# Designing a nanobody against a CRM domain-containing protein

The target is a CRM domain-containing protein from an Opitutae bacterium.

Target sequence: MSYTLTGKDRGRLKSLAKTRPVDLKVGKKGITDNLLSEIRRLIENEPLLKLRLSPDKSLRLEQISELEGKLPVSLIAMVGKTASFLKLDP

Starting nanobody (both chains are numbered sequentially): QVQLVESGGGLVQAGGSLRLSCAASGSIDSDVVMGWYRQAPGKERELVAAINYRTGNTYYADSVKGRFTISRDNAKNTVYLQMNSLKPEDTAVYYCAAIYLSPIATYWGQGTQVTVSS

Backbone model:
């Protein structure tokens, strides 16, 4: 048996992802343990995470893969260097 | 809309293995994350493993890394959770979820009980 989020929940998440300011920037050192710790704290009570990633497209894609592998998040949108993620953990 | 049916749960001794299946009826496209969650009595539901269908990336909770493997069979519209080296702490109801990303919607199965005896 399947369950569905309400229409308000879905609409709000789409709107928040689109207009949400960048939460953190990934610096020259990349995806560090300190950055991961900060992200985990930010998503404790937030369903969305918006990051500015590397200006280099190849590295940016690697960063997305690393983030999805190390955190319970999934990419929902990417505009330029900015990536938005949905928290998978309730 | 999608309907999810879990199977493969049961009673197993510690150290044993089980394979859970999540069969999806309806359309599963590339913009979905399939996940396995579990909930033990008195605890919050937690993400165990996930696979992003668009990127192919997988995620595992620290408590199951190296022991559990999520996989998919696109031809059968099915996601699996191979659970090895089971511990009593793995005892829970296991739920399959389909998390659509555009538009965002989550569909849950009814769950399958896994009980690991010492």
């Amino acid at each position: 048996m399947s369950y569905t989020l309400t229409g308000k929940d879905r609409g709000r998440l789409k709107s928040l992802a689109k207009t949400r300011p960048v939460d953190l920037k990934v610096g020259k050192k990349g995806i560090t343990d300190n950055l991961l710790s900060e992200i985990r704290r930010l998503i404790e009570n937030e369903p969305l995470l918006k990051l500015r990633l590397s200006p280099d497209k190849s590295l940016r894609l690697e960063q997305i893969s690393e983030l999805e592998g190390k955190l319970p998040v999934s990419l929902i949108a990417m505009v330029g260097k900015t990536a938005s993620f949905l928290k998978l953990d309730p | 809309q999608v309907q999810l049916v879990e199977s493969g749960g049961g009673l197993v001794q510690a150290g044993g293995s089980l394979r859970l299946s999540c069969a999806a009826s309806g359309s599963i496209d590339s913009d979905v994350v399939m996940g396995w969650y579990r909930q033990a009595p008195g605890k919050e539901r937690e993400l165990v493993a996930a696979i992003n269908y668009r990127t192919g990336n997988t995620y595992y909770a620290d408590s199951v890394k190296g022991r559990f493997t999520i996989s998919r069979d696109n031809a059968k519209n099915t996601v699996y959770l191979q659970m090895n080296s089971l511990k009593p702490e793995d005892t829970a109801v296991y739920y399959c979820a389909a998390i659509y990303l555009s538009p965002i919607a989550t569909y849950w199965g009814q769950g399958t009980q896994v009980t690991v005896s010492s």

Every structure and binding outcome here is a computational prediction, with no assay behind it.

## Design 1

Problem. In the binder's CDR2, N57 hydrogen-bonds to target S65 and E68. In CDR3, L101 rests against target I76. In which direction does N57D/L101F push predicted binding?

Solution. Sharply downward. F101 adds contact with target L86, but D57 loses both hydrogen bonds and puts a negative charge beside target E68. Repulsion is a likely cause, though the swaps are not tested separately.

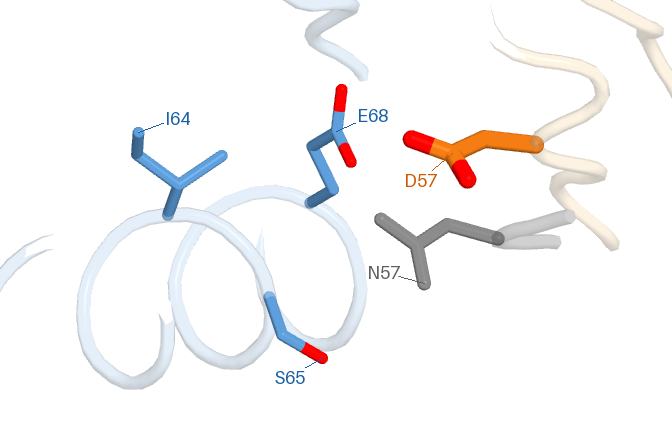
N57D near target I64, S65 and E68, with the old side chain gray, the new one orange and target residues blue. Only one of the repeated predictions is pictured each time, with dashes for its possible hydrogen bonds; only those that persist from model to model count as bonds in the text.

## Design 2

Problem. Binder I99, in CDR3, only grazes target L86 and L88. True or false: I99Y strengthens predicted binding.

Solution. False; it weakens. Y99 lies against target L88 and hydrogen-bonds to the backbone of target D89, but the binder shifts. Accommodating the larger ring may cost more than these contacts return.

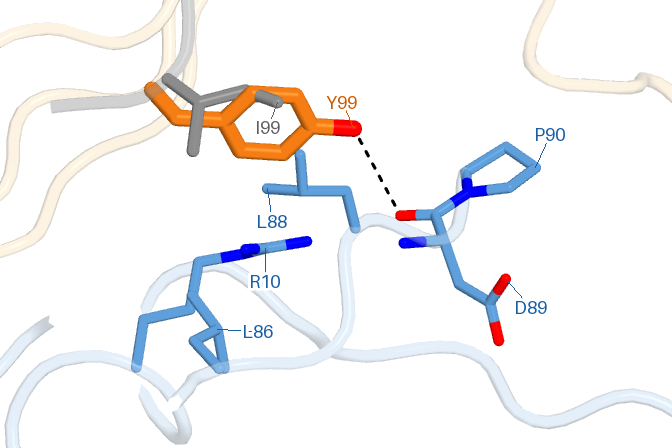
I99Y near target L86, L88 and D89.

## Design 3

Problem. Binder N57 bonds to target S65 and E68, while T106 in CDR3 skims target Y3, T4 and L5. Is N57S/T106I a predicted improvement or regression over the parent sequence, the best design so far?

Solution. A regression. S57 scarcely reaches either partner, and I106 only brushes target Y3. Binder N52 and T55 also lose their hydrogen bonds to target E68, suggesting that N57 supports a wider polar network.

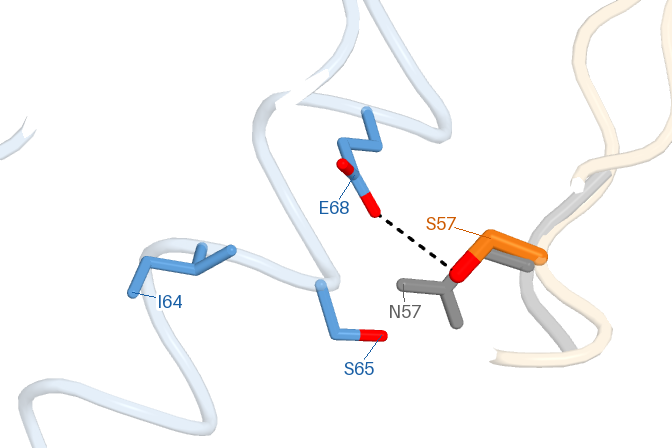
N57S near target S65 and E68.

## Design 4

Problem. In the binder's CDR2, T58 lightly touches target E68 and G69, and Y59 lies across target K70, L71 and P72. Which way does T58S/Y59P move predicted binding?

Solution. Steeply downward, with no reliable placement of the binder. Proline removes both the aromatic ring and a backbone NH, making it the likelier culprit.

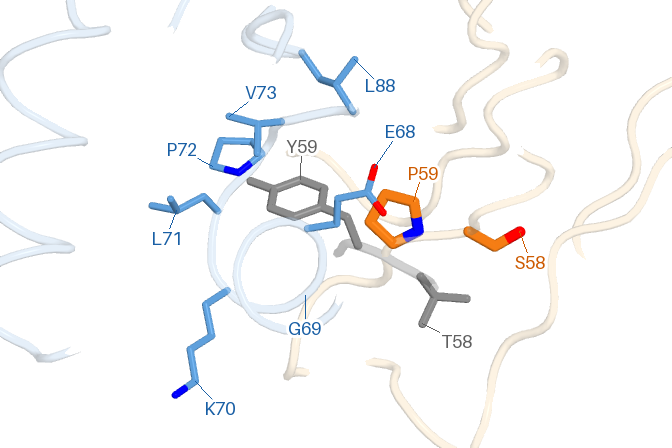
T58S/Y59P near target E68, G69, K70, L71 and P72.

## Design 5

Problem. In CDR2, binder R54 hydrogen-bonds to the backbone of target L75, and N57 to target S65 and E68. True or false: R54L/N57T is expected to tighten binding.

Solution. False; predicted binding gets weaker. L54 finds no lasting partner, and T57 touches target E68 without bonding to it. Binder N52 and T55 again lose their bonds to that glutamate, so damage to the network probably contributes.

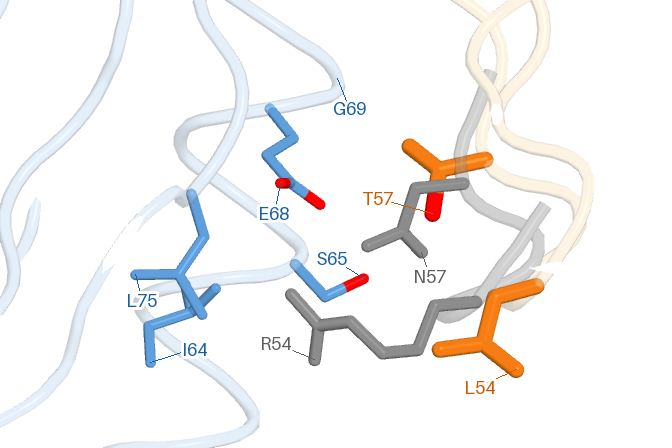
R54L/N57T near target S65, E68 and L75.

## Design 6

Problem. Binder D31, in CDR1, has no consistent target contact. For predicted binding, is D31I an improvement or a regression?

Solution. An improvement, and this becomes the parent sequence. I31 has no consistent contact either, so the effect seems indirect. The binder repositions: N52 replaces R54 in bonding to the backbone of target L75, and binder T55 settles against that leucine.

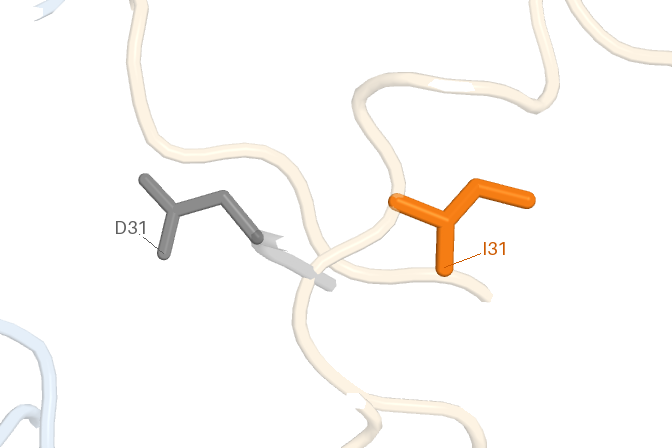
D31I with the old binder laid onto the new pose, and no target residue close enough to draw.

## Design 7

Problem. Binder Y59 covers target K70, L71 and P72, while I99 grazes target L86 and L88. In which direction does Y59P/I99P push predicted binding?

Solution. Far downward, and no dependable pose emerges. Y59P is shared with design 4, which casts suspicion on it, although either proline could distort the binder's backbone.

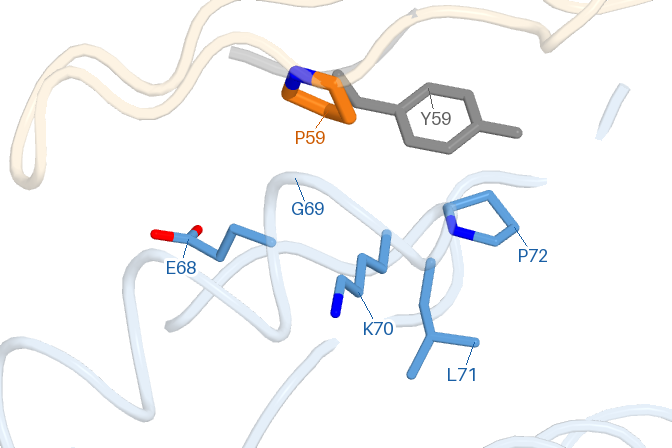
Y59P near target K70, L71 and P72, with the variant laid onto the earlier pose.

## Design 8

Problem. Binder D29, in CDR1, has no regular partner, and V33 sits against target L88. True or false: D29Y/V33G strengthens predicted binding.

Solution. False; it is essentially unchanged, and the parent sequence stays. Y29 brushes target Y3 and T4, and G33 hardly meets target L88. As the pose shifts, binder N52 moves against that leucine, perhaps compensating.

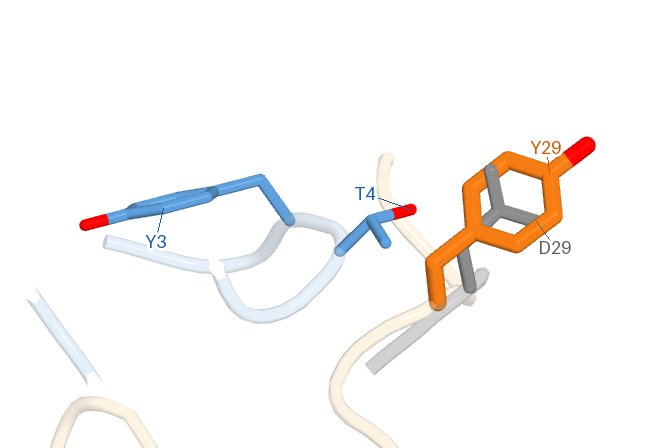
D29Y near target Y3 and T4, with the old binder laid onto the new pose.

## Design 9

Problem. Binder D29 makes no lasting target contact. Does the model make D29N an improvement or a regression?

Solution. Neither; it performs on par and is not kept. The pose moves, but N29 also lacks a partner, so charge here appears to matter little.

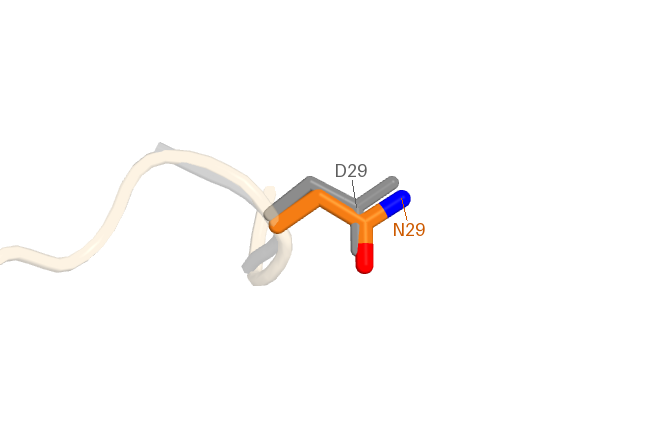
D29N with the old binder laid onto the new pose, and no target residue within drawing range.

## Design 10

Problem. Binder V32, in CDR1, skims target L75, while L101 now touches target L13 and I76. Where does V32I/L101A send predicted binding?

Solution. Upward, giving a new parent sequence. I32 still only skims target L75, and A101 keeps contact with target I76. The binder shifts, bringing its I104 against target L13. The smaller alanine may make room for this, but neither swap can take sole credit.

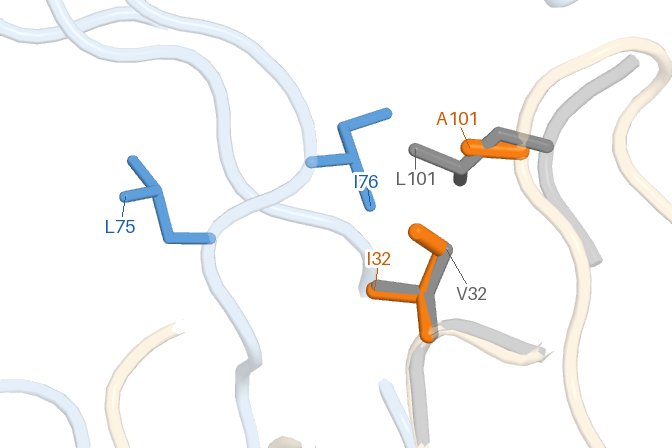
V32I/L101A near target L75 and I76, with the old binder laid onto the new pose.

## Design 11

Problem. In CDR3, binder A101 touches target I76, and A105 has no steady partner. True or false: A101Y/A105P improves predicted binding.

Solution. False; it becomes much weaker. Y101 contacts target R10, L13, K14 and I76 and bonds to the last one's backbone, while P105 meets target Y3 and L5. Yet binder P103 leaves target R10, and binder I104 leaves target L13. Added bulk or backbone stiffness may disturb the loop's fit.

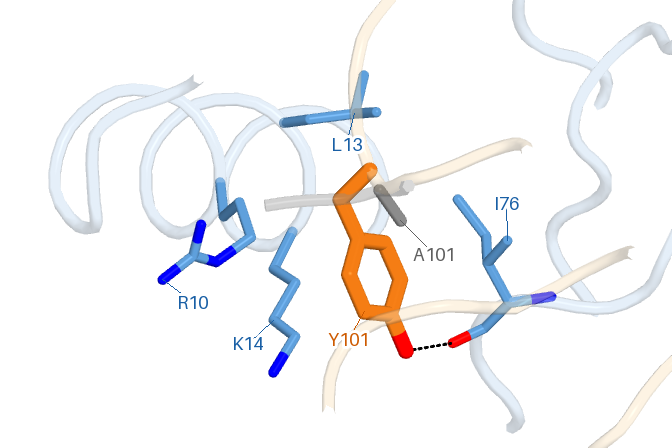
A101Y near target R10, L13, K14 and I76, with the old binder laid onto the new pose.

## Design 12

Problem. Binder T55, in CDR2, hydrogen-bonds to target E68 and rests on target L75. Is T55W predicted to be an improvement or a regression?

Solution. A large regression. W55 keeps the leucine contact but loses the hydrogen bond. The pose shifts, breaking the bonds from binder N52 to target E68 and from binder N57 to target S65. Tryptophan seems too bulky for this polar cluster, despite gains in CDR1.

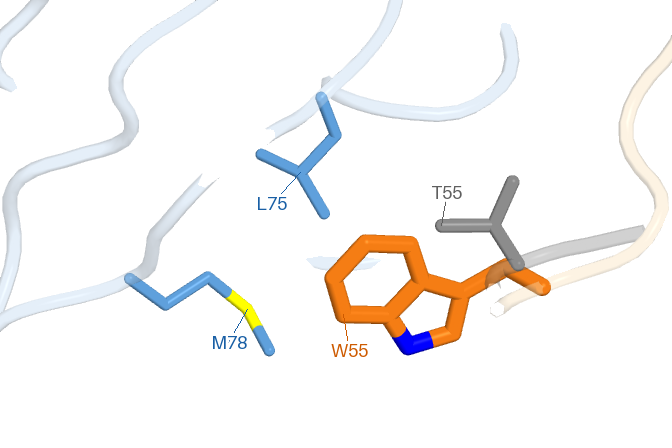
T55W near target L75 and M78, with the old binder laid onto the new pose.

## Design 13

Problem. Binder R54 now lacks a steady partner, while I104 in CDR3 touches target L13, I76 and L86. In which direction does R54L/I104F push predicted binding?

Solution. Upward, and both swaps enter the parent sequence. In a shifted pose, L54 nestles against target Y3, L5 and I76, and F104 against target L13, L16 and L86. Both plausibly bury hydrophobic surface. L54 found no partner in design 5, so its value probably depends on the pose and accompanying swaps.

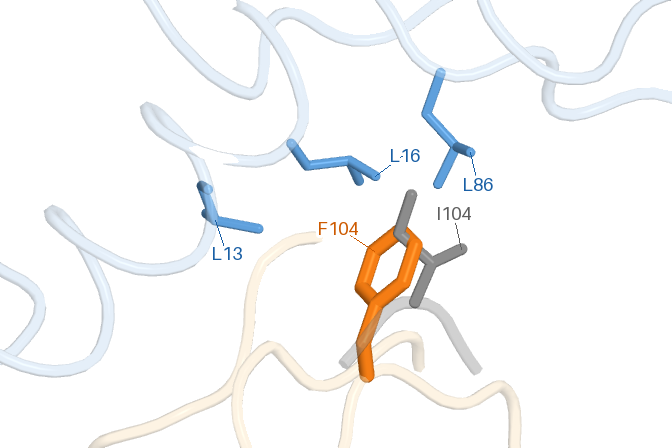
I104F near target L13, L16 and L86, with the old binder laid onto the new pose.

## Design 14

Problem. The backbone of binder I28, in CDR1, hydrogen-bonds to target Y3. True or false: I28V strengthens predicted binding.

Solution. False; it hardly changes, and I28 stays. V28 has no persistent contact, suggesting that this bond is dispensable.

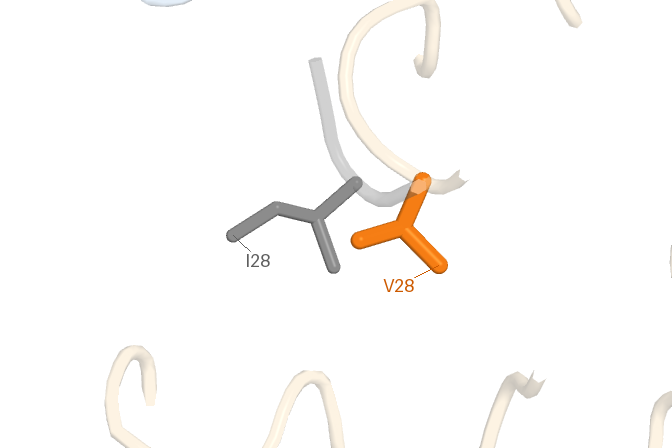
I28V, with no target residue close enough to draw.

## Design 15

Problem. Binder Y59 lies over target K70, L71 and P72. In predicted binding, is Y59N an improvement or a regression?

Solution. A regression. N59 hydrogen-bonds to the backbone of target E68 and L71, but this apparently cannot replace the ring's broad packing. That fits both Y59P designs too.

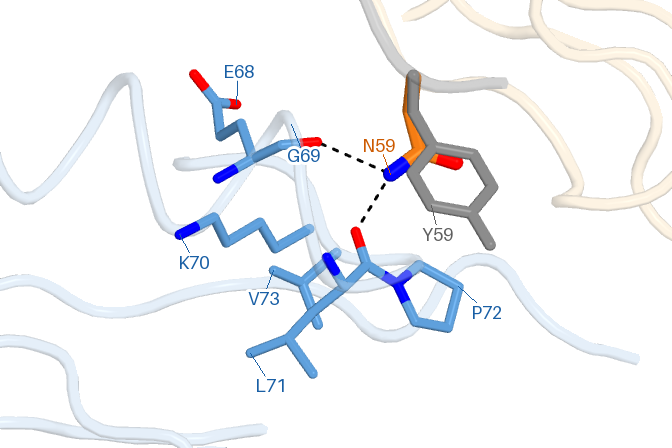
Y59N near target E68, K70, L71 and P72.

## Design 16

Problem. Binder N57 packs against and bonds to target S65 and E68. Which way does N57E move predicted binding?

Solution. Sharply downward. E57 loses those contacts and brings like charge close to target E68, which binder T55 also releases. This lone swap supports repulsion as an explanation for design 1, while designs 3 and 5 suggest that being neutral is not enough.

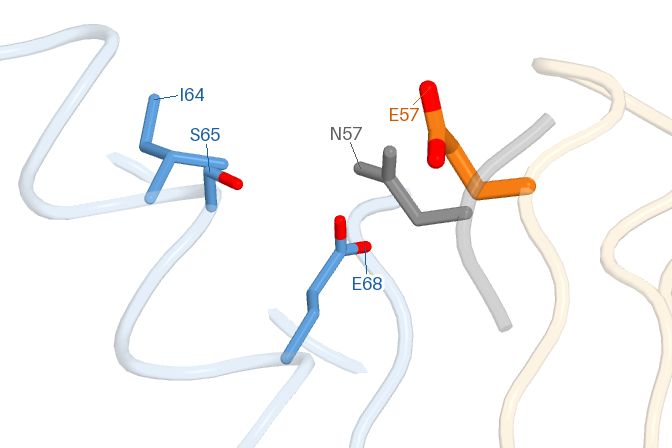
N57E near target S65 and E68.

## Design 17

Problem. Binder Y53, in CDR2, leans on target Y3, while S102 in CDR3 grazes target D9 and R12. True or false: Y53P/S102L strengthens predicted binding.

Solution. False; it weakens. P53 still meets target Y3, and L102 contacts target D9, R12 and L13. However, binder I32 loses target L13, and binder A101 loses target D9. The new leucine may crowd its neighbors, or proline may strain CDR2.

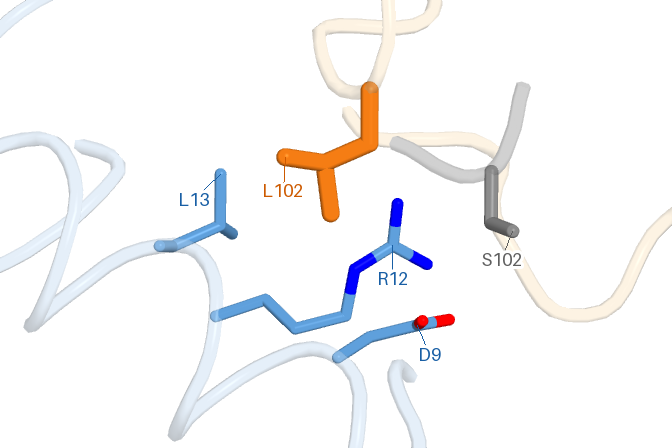
S102L near target D9, R12 and L13, with the old binder laid onto the new pose.

## Design 18

Problem. Binder Y53 rests on target Y3, and S102 skims target D9 and R12. Is Y53L/S102A a predicted improvement or regression?

Solution. A regression. L53 scarcely reaches target Y3, A102 touches target R12, and binder I32 again loses target L13. Crowding hardly explains a small alanine, so losing the tyrosine ring or serine hydroxyl better accounts for both this design and design 17.

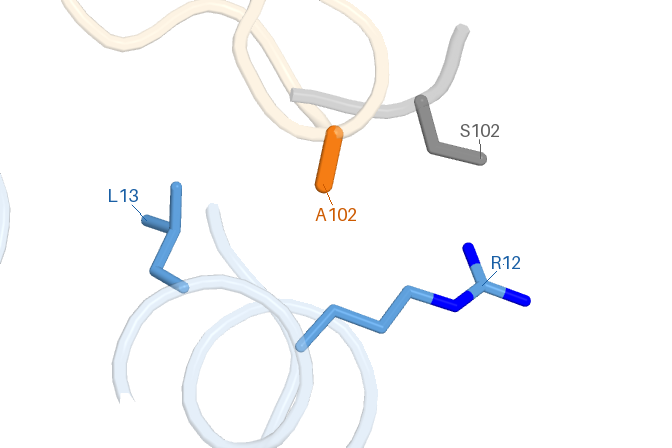
S102A near target R12 and L13, with the old binder laid onto the new pose.

## What the predictions favor

Design 13 is the best overall, carrying D31I/V32I/R54L/L101A/I104F. Its interface is modelled confidently, and its predicted binding is far better than the starting nanobody's.

Final sequence: QVQLVESGGGLVQAGGSLRLSCAASGSIDSIIVMGWYRQAPGKERELVAAINYLTGNTYYADSVKGRFTISRDNAKNTVYLQMNSLKPEDTAVYYCAAIYASPFATYWGQGTQVTVSS

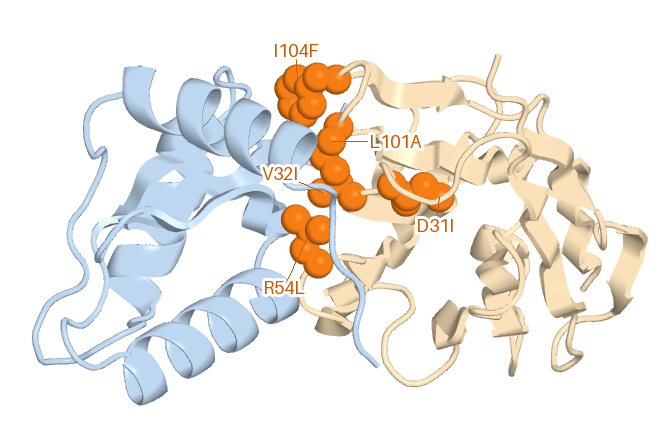
The final complex, with the target pale blue, the binder pale orange and side chains that differ from the start as orange spheres.

The predictions favor small, neutral hydrogen-bonding side chains around target E68: binder N52, T55 and especially N57, which also engages target S65. Beside them, binder Y59 supplies an aromatic face for target K70, L71 and P72.

Hydrophobic contacts carry much of the rest. Binder F104 covers the target's leucines 13, 16 and 86, and binder L54 meets target Y3, L5 and I76. Binder V33 and framework residues Y37 and L47 gather around target L88. The best design also has isoleucines at binder positions 31 and 32 and a small alanine at 101, and it retains Y53 and S102.

The predictions argue against acids at binder position 57, tryptophan at 55, tyrosine at 99 and loss of the ring at 59. Designs with an aromatic at 101 or a new proline also fare worse, though always alongside a second swap. Extra contacts tend to disappoint when they displace existing ones.